Changing a minibinder against a DUF4111 domain-containing protein

The target is the DUF4111 domain-containing protein from Clostridium sp. JN-9.

Target sequence: MVTIDNATYIILNLCRVLAYVQDGLVLSKKEGGEWGLKNIHRKYQGLIKEALVCYTSDQNMIPNASLAVEYCKYMKNNIGL

Starting binder, 91 residues: MKKSAEEYFEELEKNPKKRKEFIELGKGSDYIKELLEDLFENLADPEAKKLAKKIIKFLKGLAKDYPQLEKVYKIIALMFGDDEEKEEVLA

Backbone model:
Amino acid sequence: MVTIDNATYIILNLCRVLAYVQDGLVLSKKEGGEWGLKNIHRKYQGLIKEALVCYTSDQNMIPNASLAVEYCKYMKNNIGL
Amino acid sequence: MKKSAEEYFEELEKNPKKRKEFIELGKGSDYIKELLEDLFENLADPEAKKLAKKIIKFLKGLAKDYPQLEKVYKIIALMFGDDEEKEEVLA
Repeated sequence: MVTIDNATYIILNLCRVLAYVQDGLVLSKKEGGEWGLKNIHRKYQGLIKEALVCYTSDQNMIPNASLAVEYCKYMKNNIGL
Repeated sequence: MKKSAEEYFEELEKNPKKRKEFIELGKGSDYIKELLEDLFENLADPEAKKLAKKIIKFLKGLAKDYPQLEKVYKIIALMFGDDEEKEEVLA
């Protein structure tokens, strides 16, 4: 599901969706990731921080695959899908 | 069997009775849930982004009469969106 080319966008956009669902906030990708570092379970903070670094430096992200899959499942559950 | 988001959208475009059911009889919440789940399962698919844009236009049109759909198309817009689409969602 999550690939090298799209990992940063997926990780940050899920933060944007959760912020909207939980708090009614409409955030950019950068703002979404920053919100996520304050509001999402600590085990995903490294993943979100890496996504922010890669996004702002225009670099491809190579995430740990099992952690990325777990993050997506966690976010799906919290978003309510 | 679950249908893809594309199949649900195409069915709704082709079938006025199903559009009415989607909106009026509570079936809309089941179809909306299945639509969102299918889009979530396809976050990495570039074709899903194209489909999401079509679905957003469709739901924005319906939201004029069914305001509960506003949250749905905003979720989809953020799920697939660029920073420019933040501006569209705010408008």

None of these binders has been made or tested; all structures and effects on binding are computed predictions.

Would Leu36→Phe with Glu41→Leu be predicted to mature the affinity of the starting binder, our first reference? Both sit in binder helix 3, where Leu36 rests against target Leu81 and Glu41 forms a salt bridge with target Lys76. No, predicted affinity erodes sharply, and no reliable bound arrangement emerges. Lost charge pairing or crowding by the new ring could be responsible.

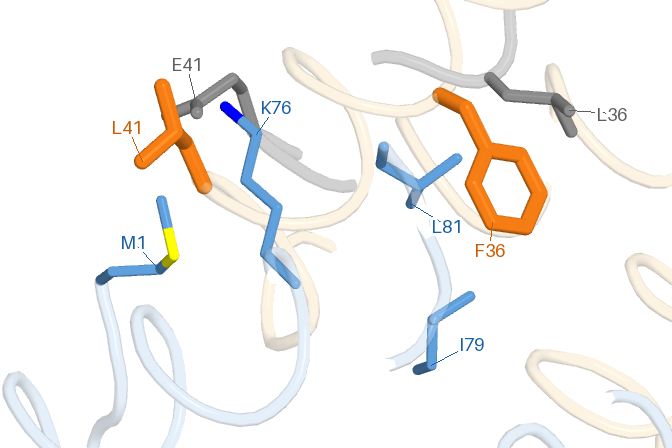
Glu41→Leu and Leu36→Phe, overlaid on the reference pose near target Lys76, Ile79 and Leu81, with old side chains gray, new ones orange and target residues blue. Here and below, any dashes link polar atoms that lie close in one sampled model; the description keeps to bonds found in a majority of the models.

Is Glu41→Asp with Leu78→Phe expected to enhance or reduce affinity? Binder Glu41 pairs with target Lys76, while Leu78, in binder helix 5, lies against target Arg16, Val17 and Tyr20. The pair is expected to reduce it greatly, and the model cannot place the binder with confidence. Aspartate keeps the negative charge, so the rigid ring at 78 is perhaps the likelier difficulty.

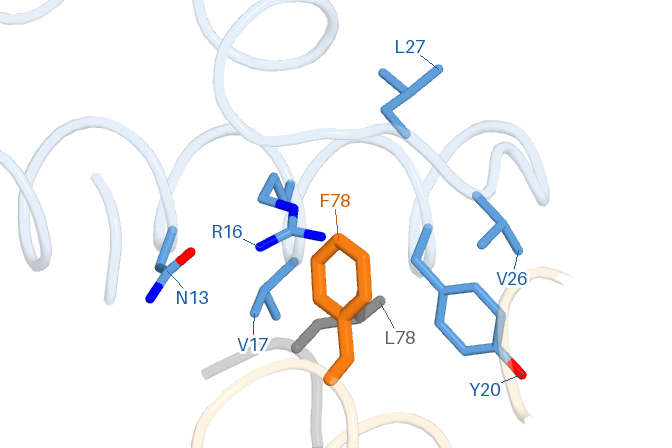
Leu78→Phe beside target Arg16, Val17 and Tyr20.

How would Leu78→Phe with Asp83→Leu change modelled engagement? Binder Leu78 touches target Arg16, Val17 and Tyr20; Asp83, in binder helix 6, hydrogen-bonds to target Tyr55 and the backbone of Lys29. Predicted engagement weakens greatly, leaving the docking uncertain. Two poor variants now share Phe78, which suggests it fits badly, although leucine at 83 also cannot make aspartate's side-chain hydrogen bonds.

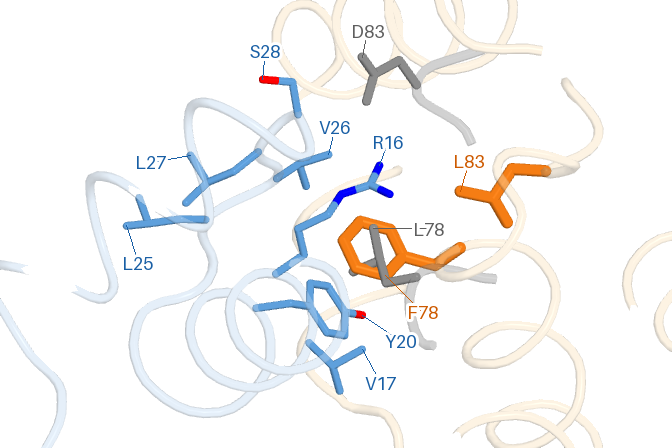
Leu78→Phe and Asp83→Leu near target Arg16, Tyr20, Leu27 and Ser28.

What do Ala44→Val and Gly81→Gln do to the predicted interaction? Both lie in binder loops: Ala44 grazes target Met1, Asn6 and Ile10, and Gly81 makes backbone hydrogen bonds with target Asn13, Arg16 and Lys29. The predicted interaction loosens severely, with no dependable pose. Either new side chain might disturb its loop, and this variant cannot tell us which.

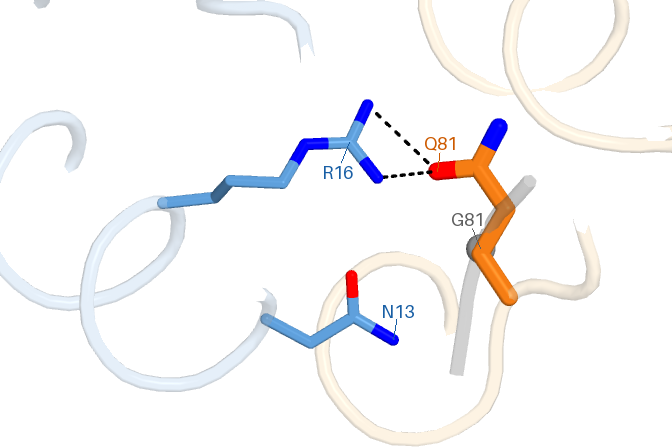
Gly81→Gln beside target Asn13 and Arg16.

Would Ala44→Val with Asp83→Trp count as affinity-maturing in the model? Binder Ala44 only brushes target Met1, Asn6 and Ile10, while Asp83 bonds to target Lys29 and Tyr55. No, predicted affinity erodes. Val44 settles against target Met1 and Asn6, and binder Asp82 reaches target Tyr9, but Trp83 finds no lasting partner and binder Leu43 leaves target Leu14. The extra packing probably fails to repay the lost hydrogen bonds. Since Val44 permits a pose here, Gln81 looks the more suspect change in the previous variant.

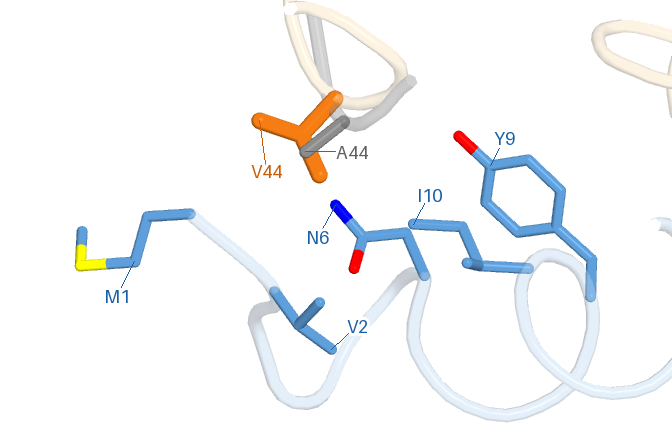
Ala44→Val among target Met1, Asn6, Tyr9 and Ile10.

Should we expect Glu41→Asp with Gly81→Leu to enhance or reduce affinity? Binder Glu41 makes the salt bridge to target Lys76, and the Gly81 backbone bonds to target Asn13, Arg16 and Lys29. The pair is expected to enhance it, and this variant becomes the reference. Asp41 keeps the bridge, while the binder's new Leu81 retains only the backbone bond to Arg16. Binder Ala44 gains contact with target Met1 and Asp83 with target Ser28, while binder Leu90 leaves target Val26. The loop may sit more favorably, though neither change can be credited alone. Asp41 is evidently tolerated, which adds to the case against Phe78.

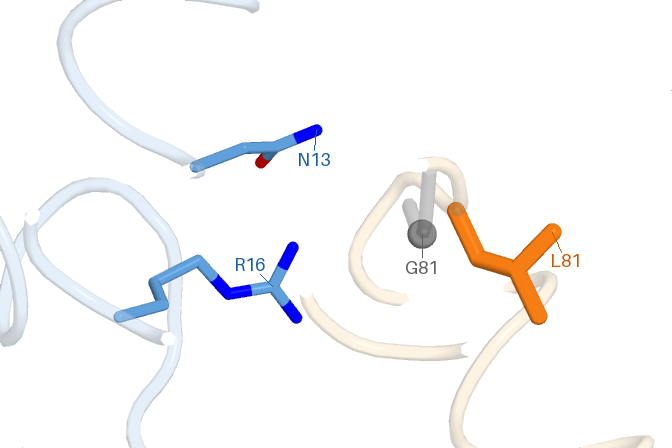
Gly81→Leu beside target Asn13 and Arg16.

How would Phe40→Val with Ala44→Gly alter predicted engagement? Phe40, in binder helix 3, packs against target Leu14, Lys76 and Leu81, and binder Ala44 touches target Met1. Modelled engagement weakens drastically, and the binder's position becomes uncertain. Both changes remove nonpolar surface: valine probably cannot span the space the ring fills, and glycine may make the loop more mobile.

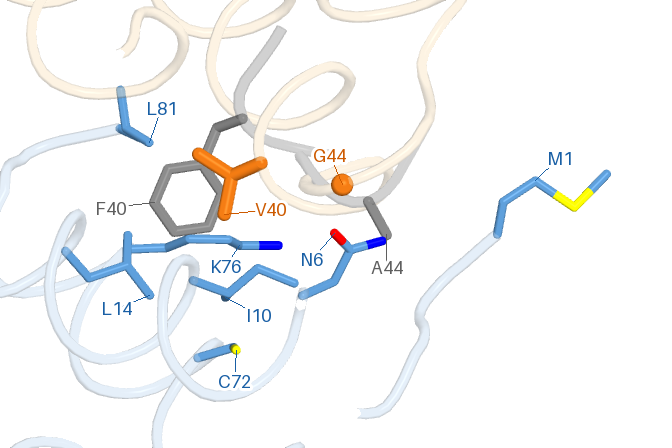
Phe40→Val and Ala44→Gly near target Met1, Leu14, Lys76 and Leu81.

What do Phe40→Leu and Lys71→Phe do to the modelled interaction? Binder Phe40 meets target Leu14, Lys76 and Leu81, while Lys71, in binder helix 5, lies along target Tyr20. The predicted interaction loosens greatly, without a trustworthy pose. Leucine is hydrophobic but may lack the reach and flat face needed at 40. A stiff ring at 71 may also be a poor substitute for lysine's flexible chain.

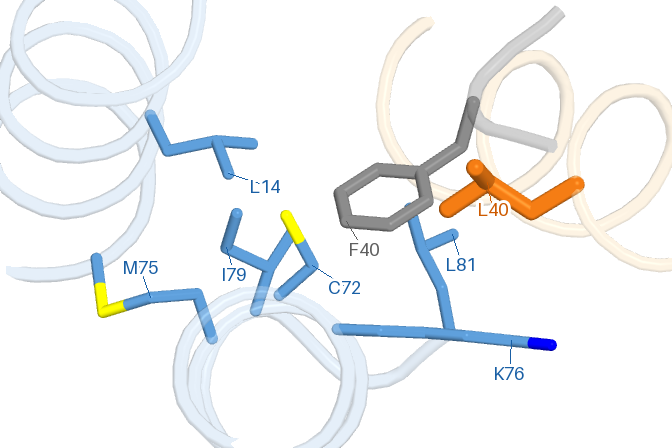
Phe40→Leu among target Leu14, Cys72, Lys76 and Leu81.

Would Ala44→Ser with Met79→Ser be predicted to mature affinity? Binder Ala44 touches target Met1; Met79, in binder helix 5, packs on target Val17 and makes a backbone hydrogen bond to target Asn13. No, predicted affinity falls steeply, and no convincing complex forms. Serine could still make the backbone bond, so lost nonpolar packing is the more plausible explanation.

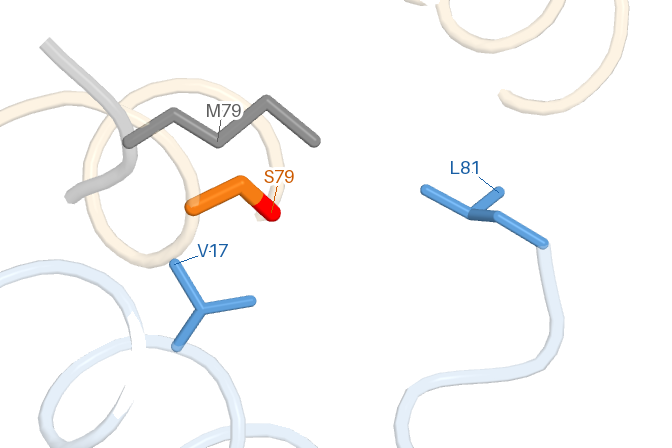
Met79→Ser, overlaid on the reference pose near target Val17 and Leu81.

Is Met79→Asn with Leu81→Gln expected to be enhancing or reducing? Binder Met79 contacts target Asn13 and Val17, and binder Leu81 bonds through its backbone to target Arg16. It is expected to reduce affinity heavily, with the binding mode unresolved. Both changes put polar amides in place of hydrocarbon-rich side chains. Along with the earlier Ser79 and Gln81 variants, this hints that the region prefers nonpolar residues.

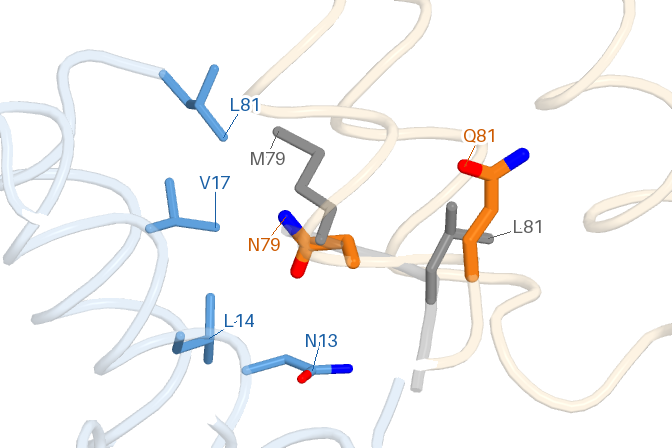
Met79→Asn and Leu81→Gln near target Asn13, Leu14, Val17 and Leu81.

How would Ala44→Met with Asp82→Val affect computed engagement? Binder Ala44 rests on target Met1, while Asp82, in a binder loop, now only skims target Arg16 and Lys29. Predicted engagement weakens a great deal, and the binder has no well-defined placement. These light contacts do not explain so large a loss; crowding at 44 or a changed loop shape at 82 is possible.

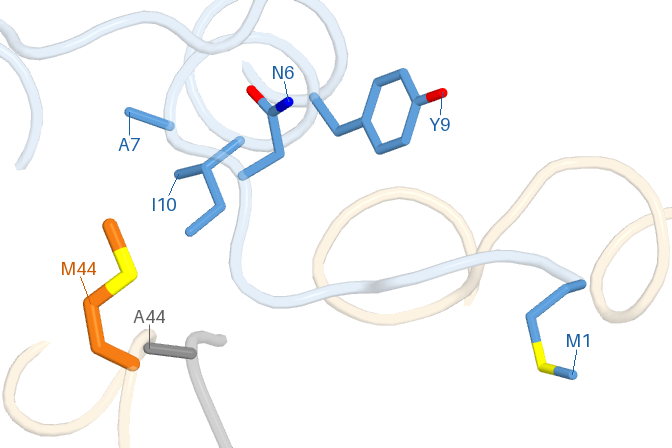
Ala44→Met among target Met1, Asn6, Tyr9 and Ile10.

What do Phe40→Trp and Asp82→Glu do to the predicted interaction? Binder Phe40 sits against target Leu14, Lys76 and Leu81, and Asp82 hardly reaches target Arg16 and Lys29. The modelled interaction loosens greatly. Trp40 adds contacts with target Met75 and Ile79, and Glu82 forms a salt bridge with target Lys29. However, binder Lys33 leaves target Leu81, and binder Glu37 loses its packing and salt bridge with target Lys76. The larger ring may wedge helix 3 away, so that local gains come at its neighbors' expense.

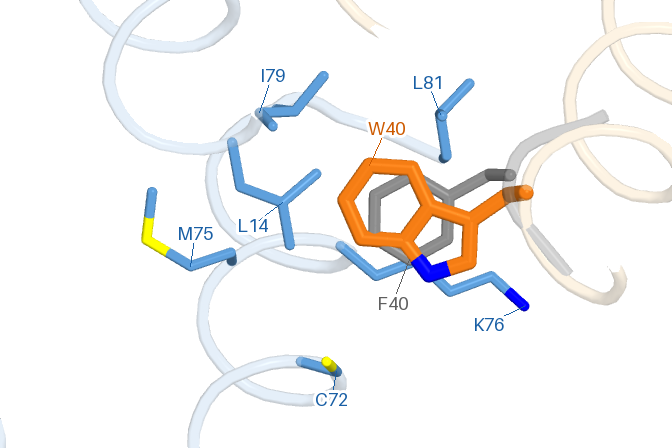
Phe40→Trp among target Leu14, Met75, Lys76, Ile79 and Leu81.

Would the model treat Phe22→Leu with Val89→Ala as affinity-maturing? Phe22 is in binder helix 2 and Val89 in helix 6, and neither makes lasting contact with the target. Yes, predicted affinity matures, and both changes pass into the reference. The new residues also stay off the target, so contacts do not explain the gain. An effect on the binder's own packing is possible.

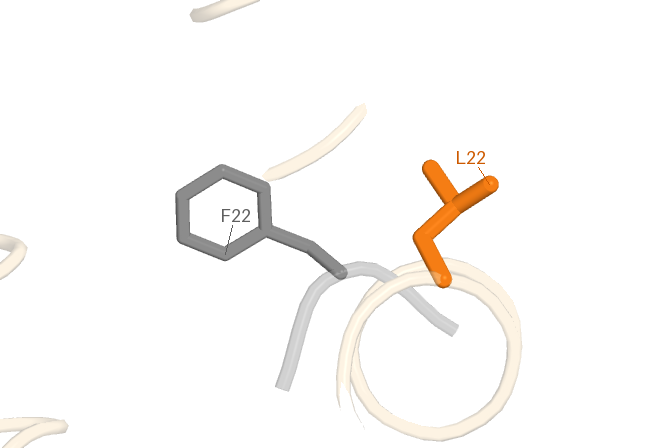
Phe22→Leu, with no target residue close enough to be drawn.

Is Leu25→Gly with Leu43→Met expected to raise or lower affinity? Both are in binder loops: Leu25 has no stable target partner, while Leu43 packs against target Ile10 and Leu14. The pair is expected to raise it, and this variant becomes the reference. Met43 keeps Leu14, gives up Ile10 and gains a backbone hydrogen bond to target Tyr9. Binder Ala44 slips off target Met1 and Met79 off target Val17. Unbranched methionine may let the loop settle better, though Gly25, still without a target contact, could contribute through the fold.

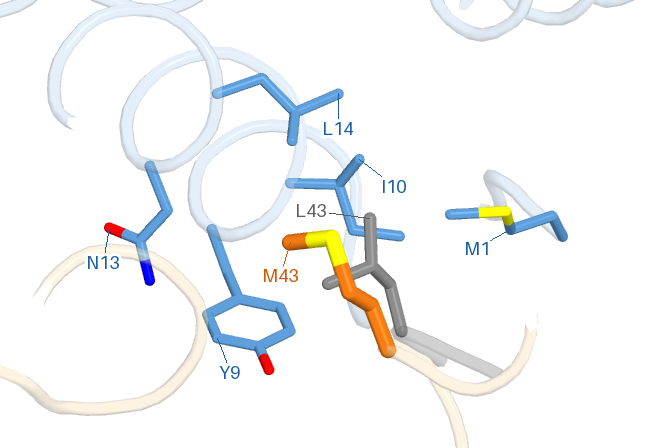
Leu43→Met among target Tyr9, Ile10, Asn13 and Leu14.

How would Ile75→Gln with Asp82→Tyr change predicted engagement? Ile75, in binder helix 5, packs against target Tyr20 and Val21, while binder Asp82 glances off target Arg16 and Lys29. Modelled engagement weakens sharply. Gln75 touches target Val17 instead, and Tyr82 packs on target Tyr9 and makes a backbone bond to Lys29. Binder Asp83 loses its salt bridge with target Arg16 and its contact with Ser28, and binder Lys33 leaves target Leu81. A polar amide probably suits this hydrophobic patch poorly, and the tyrosine may displace its neighbor Asp83.

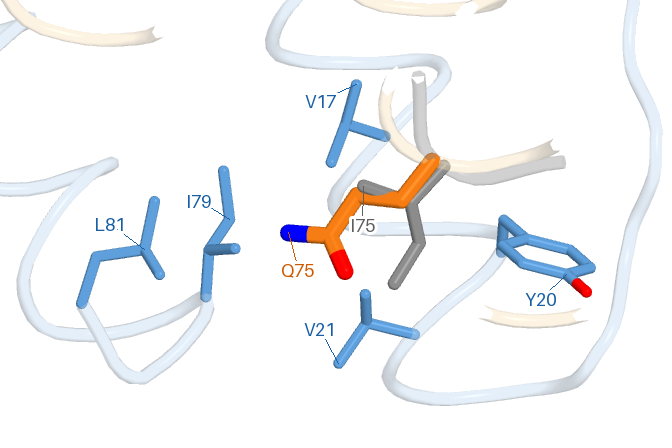
Ile75→Gln near target Val17, Tyr20 and Val21.

What do Glu37→Ser and Leu78→Ala do to the computed interaction? Glu37, in binder helix 3, packs against target Lys76 and pairs with its charge; binder Leu78 covers target Arg16, Val17 and Tyr20. The predicted interaction loosens. Ser37 offers Lys76 only a hydrogen bond, and Ala78 no longer reaches Tyr20. Binder Met79 regains target Val17 and Lys86 bonds to the backbone of target Leu27, but these apparently cannot replace the salt bridge and the packing on the ring.

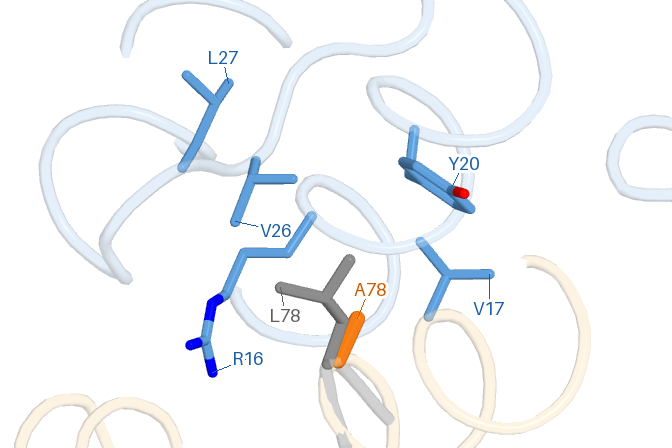
Leu78→Ala beside target Arg16, Val17 and Tyr20.

Would Asp41→Glu with Met79→Ile be predicted to mature affinity? Binder Asp41 pairs with target Lys76, and the Met79 backbone bonds to target Asn13. No, predicted affinity erodes severely. Glu41 keeps its bridge, but binder Glu37 loses its own to the same lysine. Ile79 keeps the Asn13 bond, and both it and binder Phe80 make backbone bonds to target Tyr9, while binder Met43 trades its Tyr9 bond for packing on target Ile10. Branching near the backbone at 79 may shift the fit, or the longer acid may displace Glu37. Nonpolar character alone may not be enough at 79.

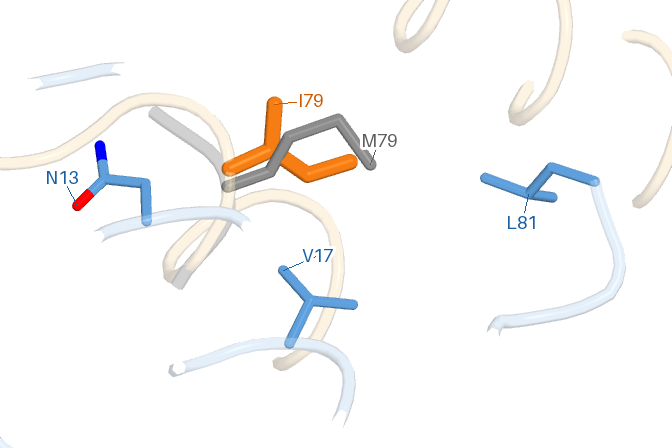
Met79→Ile near target Asn13, Val17 and Leu81.

Is Phe40→Tyr with Asp83→Met expected to enhance or reduce affinity? Binder Phe40 packs on target Leu14, Lys76 and Leu81; Asp83 pairs with target Arg16, touches Ser28 and bonds to the Lys29 backbone. The combination is expected to reduce it. Tyr40 preserves the packing and adds hydrogen bonds to the backbone of target Cys72 and Lys76. Met83 touches only target Val26, while binder Lys86 moves away from Val26 and from the like charge of target Arg16. Losing the acid at 83 is the likelier cost, though tyrosine is not tried alone.

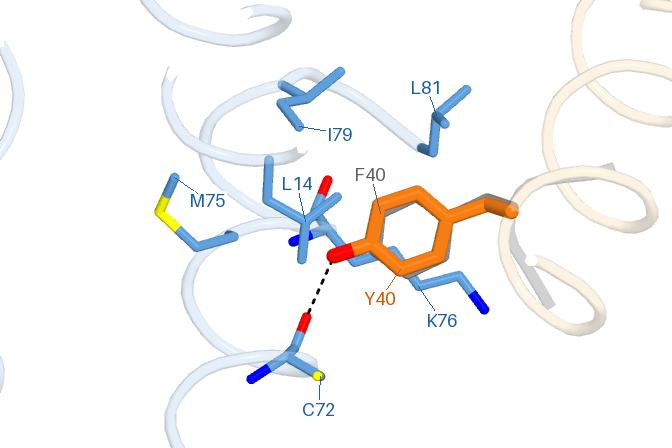
Phe40→Tyr among target Leu14, Cys72, Lys76 and Leu81.

How would Lys74→Phe with Ile75→Phe alter modelled engagement? In binder helix 5, both original residues lie against target Tyr20, and Ile75 also meets target Val21. Predicted engagement weakens greatly, and no credible pose is found. Two adjacent rings may be too bulky for the helix to lie close to the tyrosine.

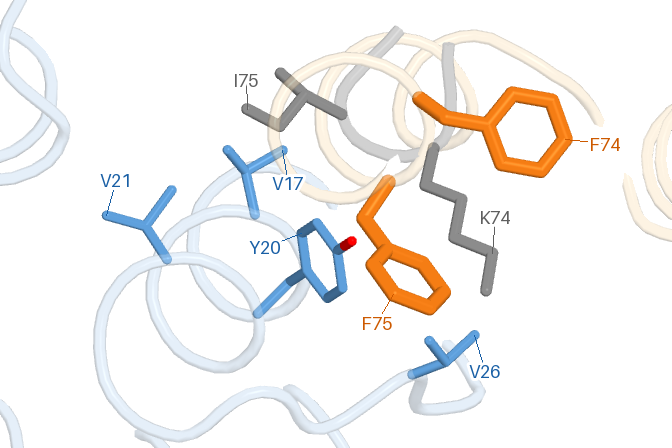
Ile75→Phe and Lys74→Phe, overlaid on the reference pose near target Val17, Tyr20 and Val21.

The best design overall carries Phe22→Leu, Leu25→Gly, Glu41→Asp, Leu43→Met, Gly81→Leu and Val89→Ala. Its interface is modelled with confidence, and it is predicted to bind far better than the starting binder.

Final binder: MKKSAEEYFEELEKNPKKRKELIEGGKGSDYIKELLEDLFDNMADPEAKKLAKKIIKFLKGLAKDYPQLEKVYKIIALMFLDDEEKEEALA

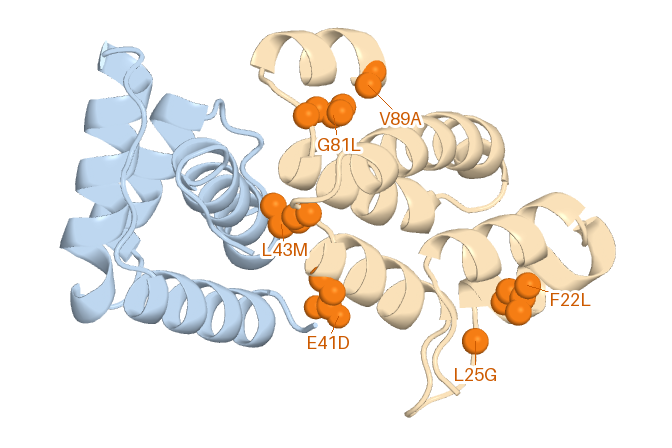
The whole final complex, with the target pale blue, the binder pale orange and side chains that differ from the start as orange spheres.

What does this target want from a binder? Because every variant pairs two changes, preferences at single positions remain inferences. In binder helix 3, the predictions favor phenylalanine at 40 against target Leu14, Lys76 and Leu81, with Lys33 and Leu36 also covering target Leu81. They favor two acids, Glu37 and Asp41, facing target Lys76, and a flexible Met43 against target Leu14, with a small alanine next to it at 44.

In binder helix 5, they favor aliphatic packing: Ile75 and Leu78 over target Val17, Tyr20 and Val21, with the chains of Lys71 and Lys74 along the tyrosine. Binder Met79 and Leu81 supply backbone bonds to target Asn13 and Arg16. Binder position 83 does best as aspartate, pairing with target Arg16 and bonding to the Lys29 backbone, while binder Lys86 rests on target Val26.

The predictions argue against shrinking binder position 40 or enlarging it to tryptophan, adding rings around target Tyr20, putting polar side chains at binder positions 75, 79 or 81, and giving up the acids that face target Lys76 and Arg16. They favor keeping these contacts together over gaining new ones at their expense, and they leave room for useful changes away from the interface.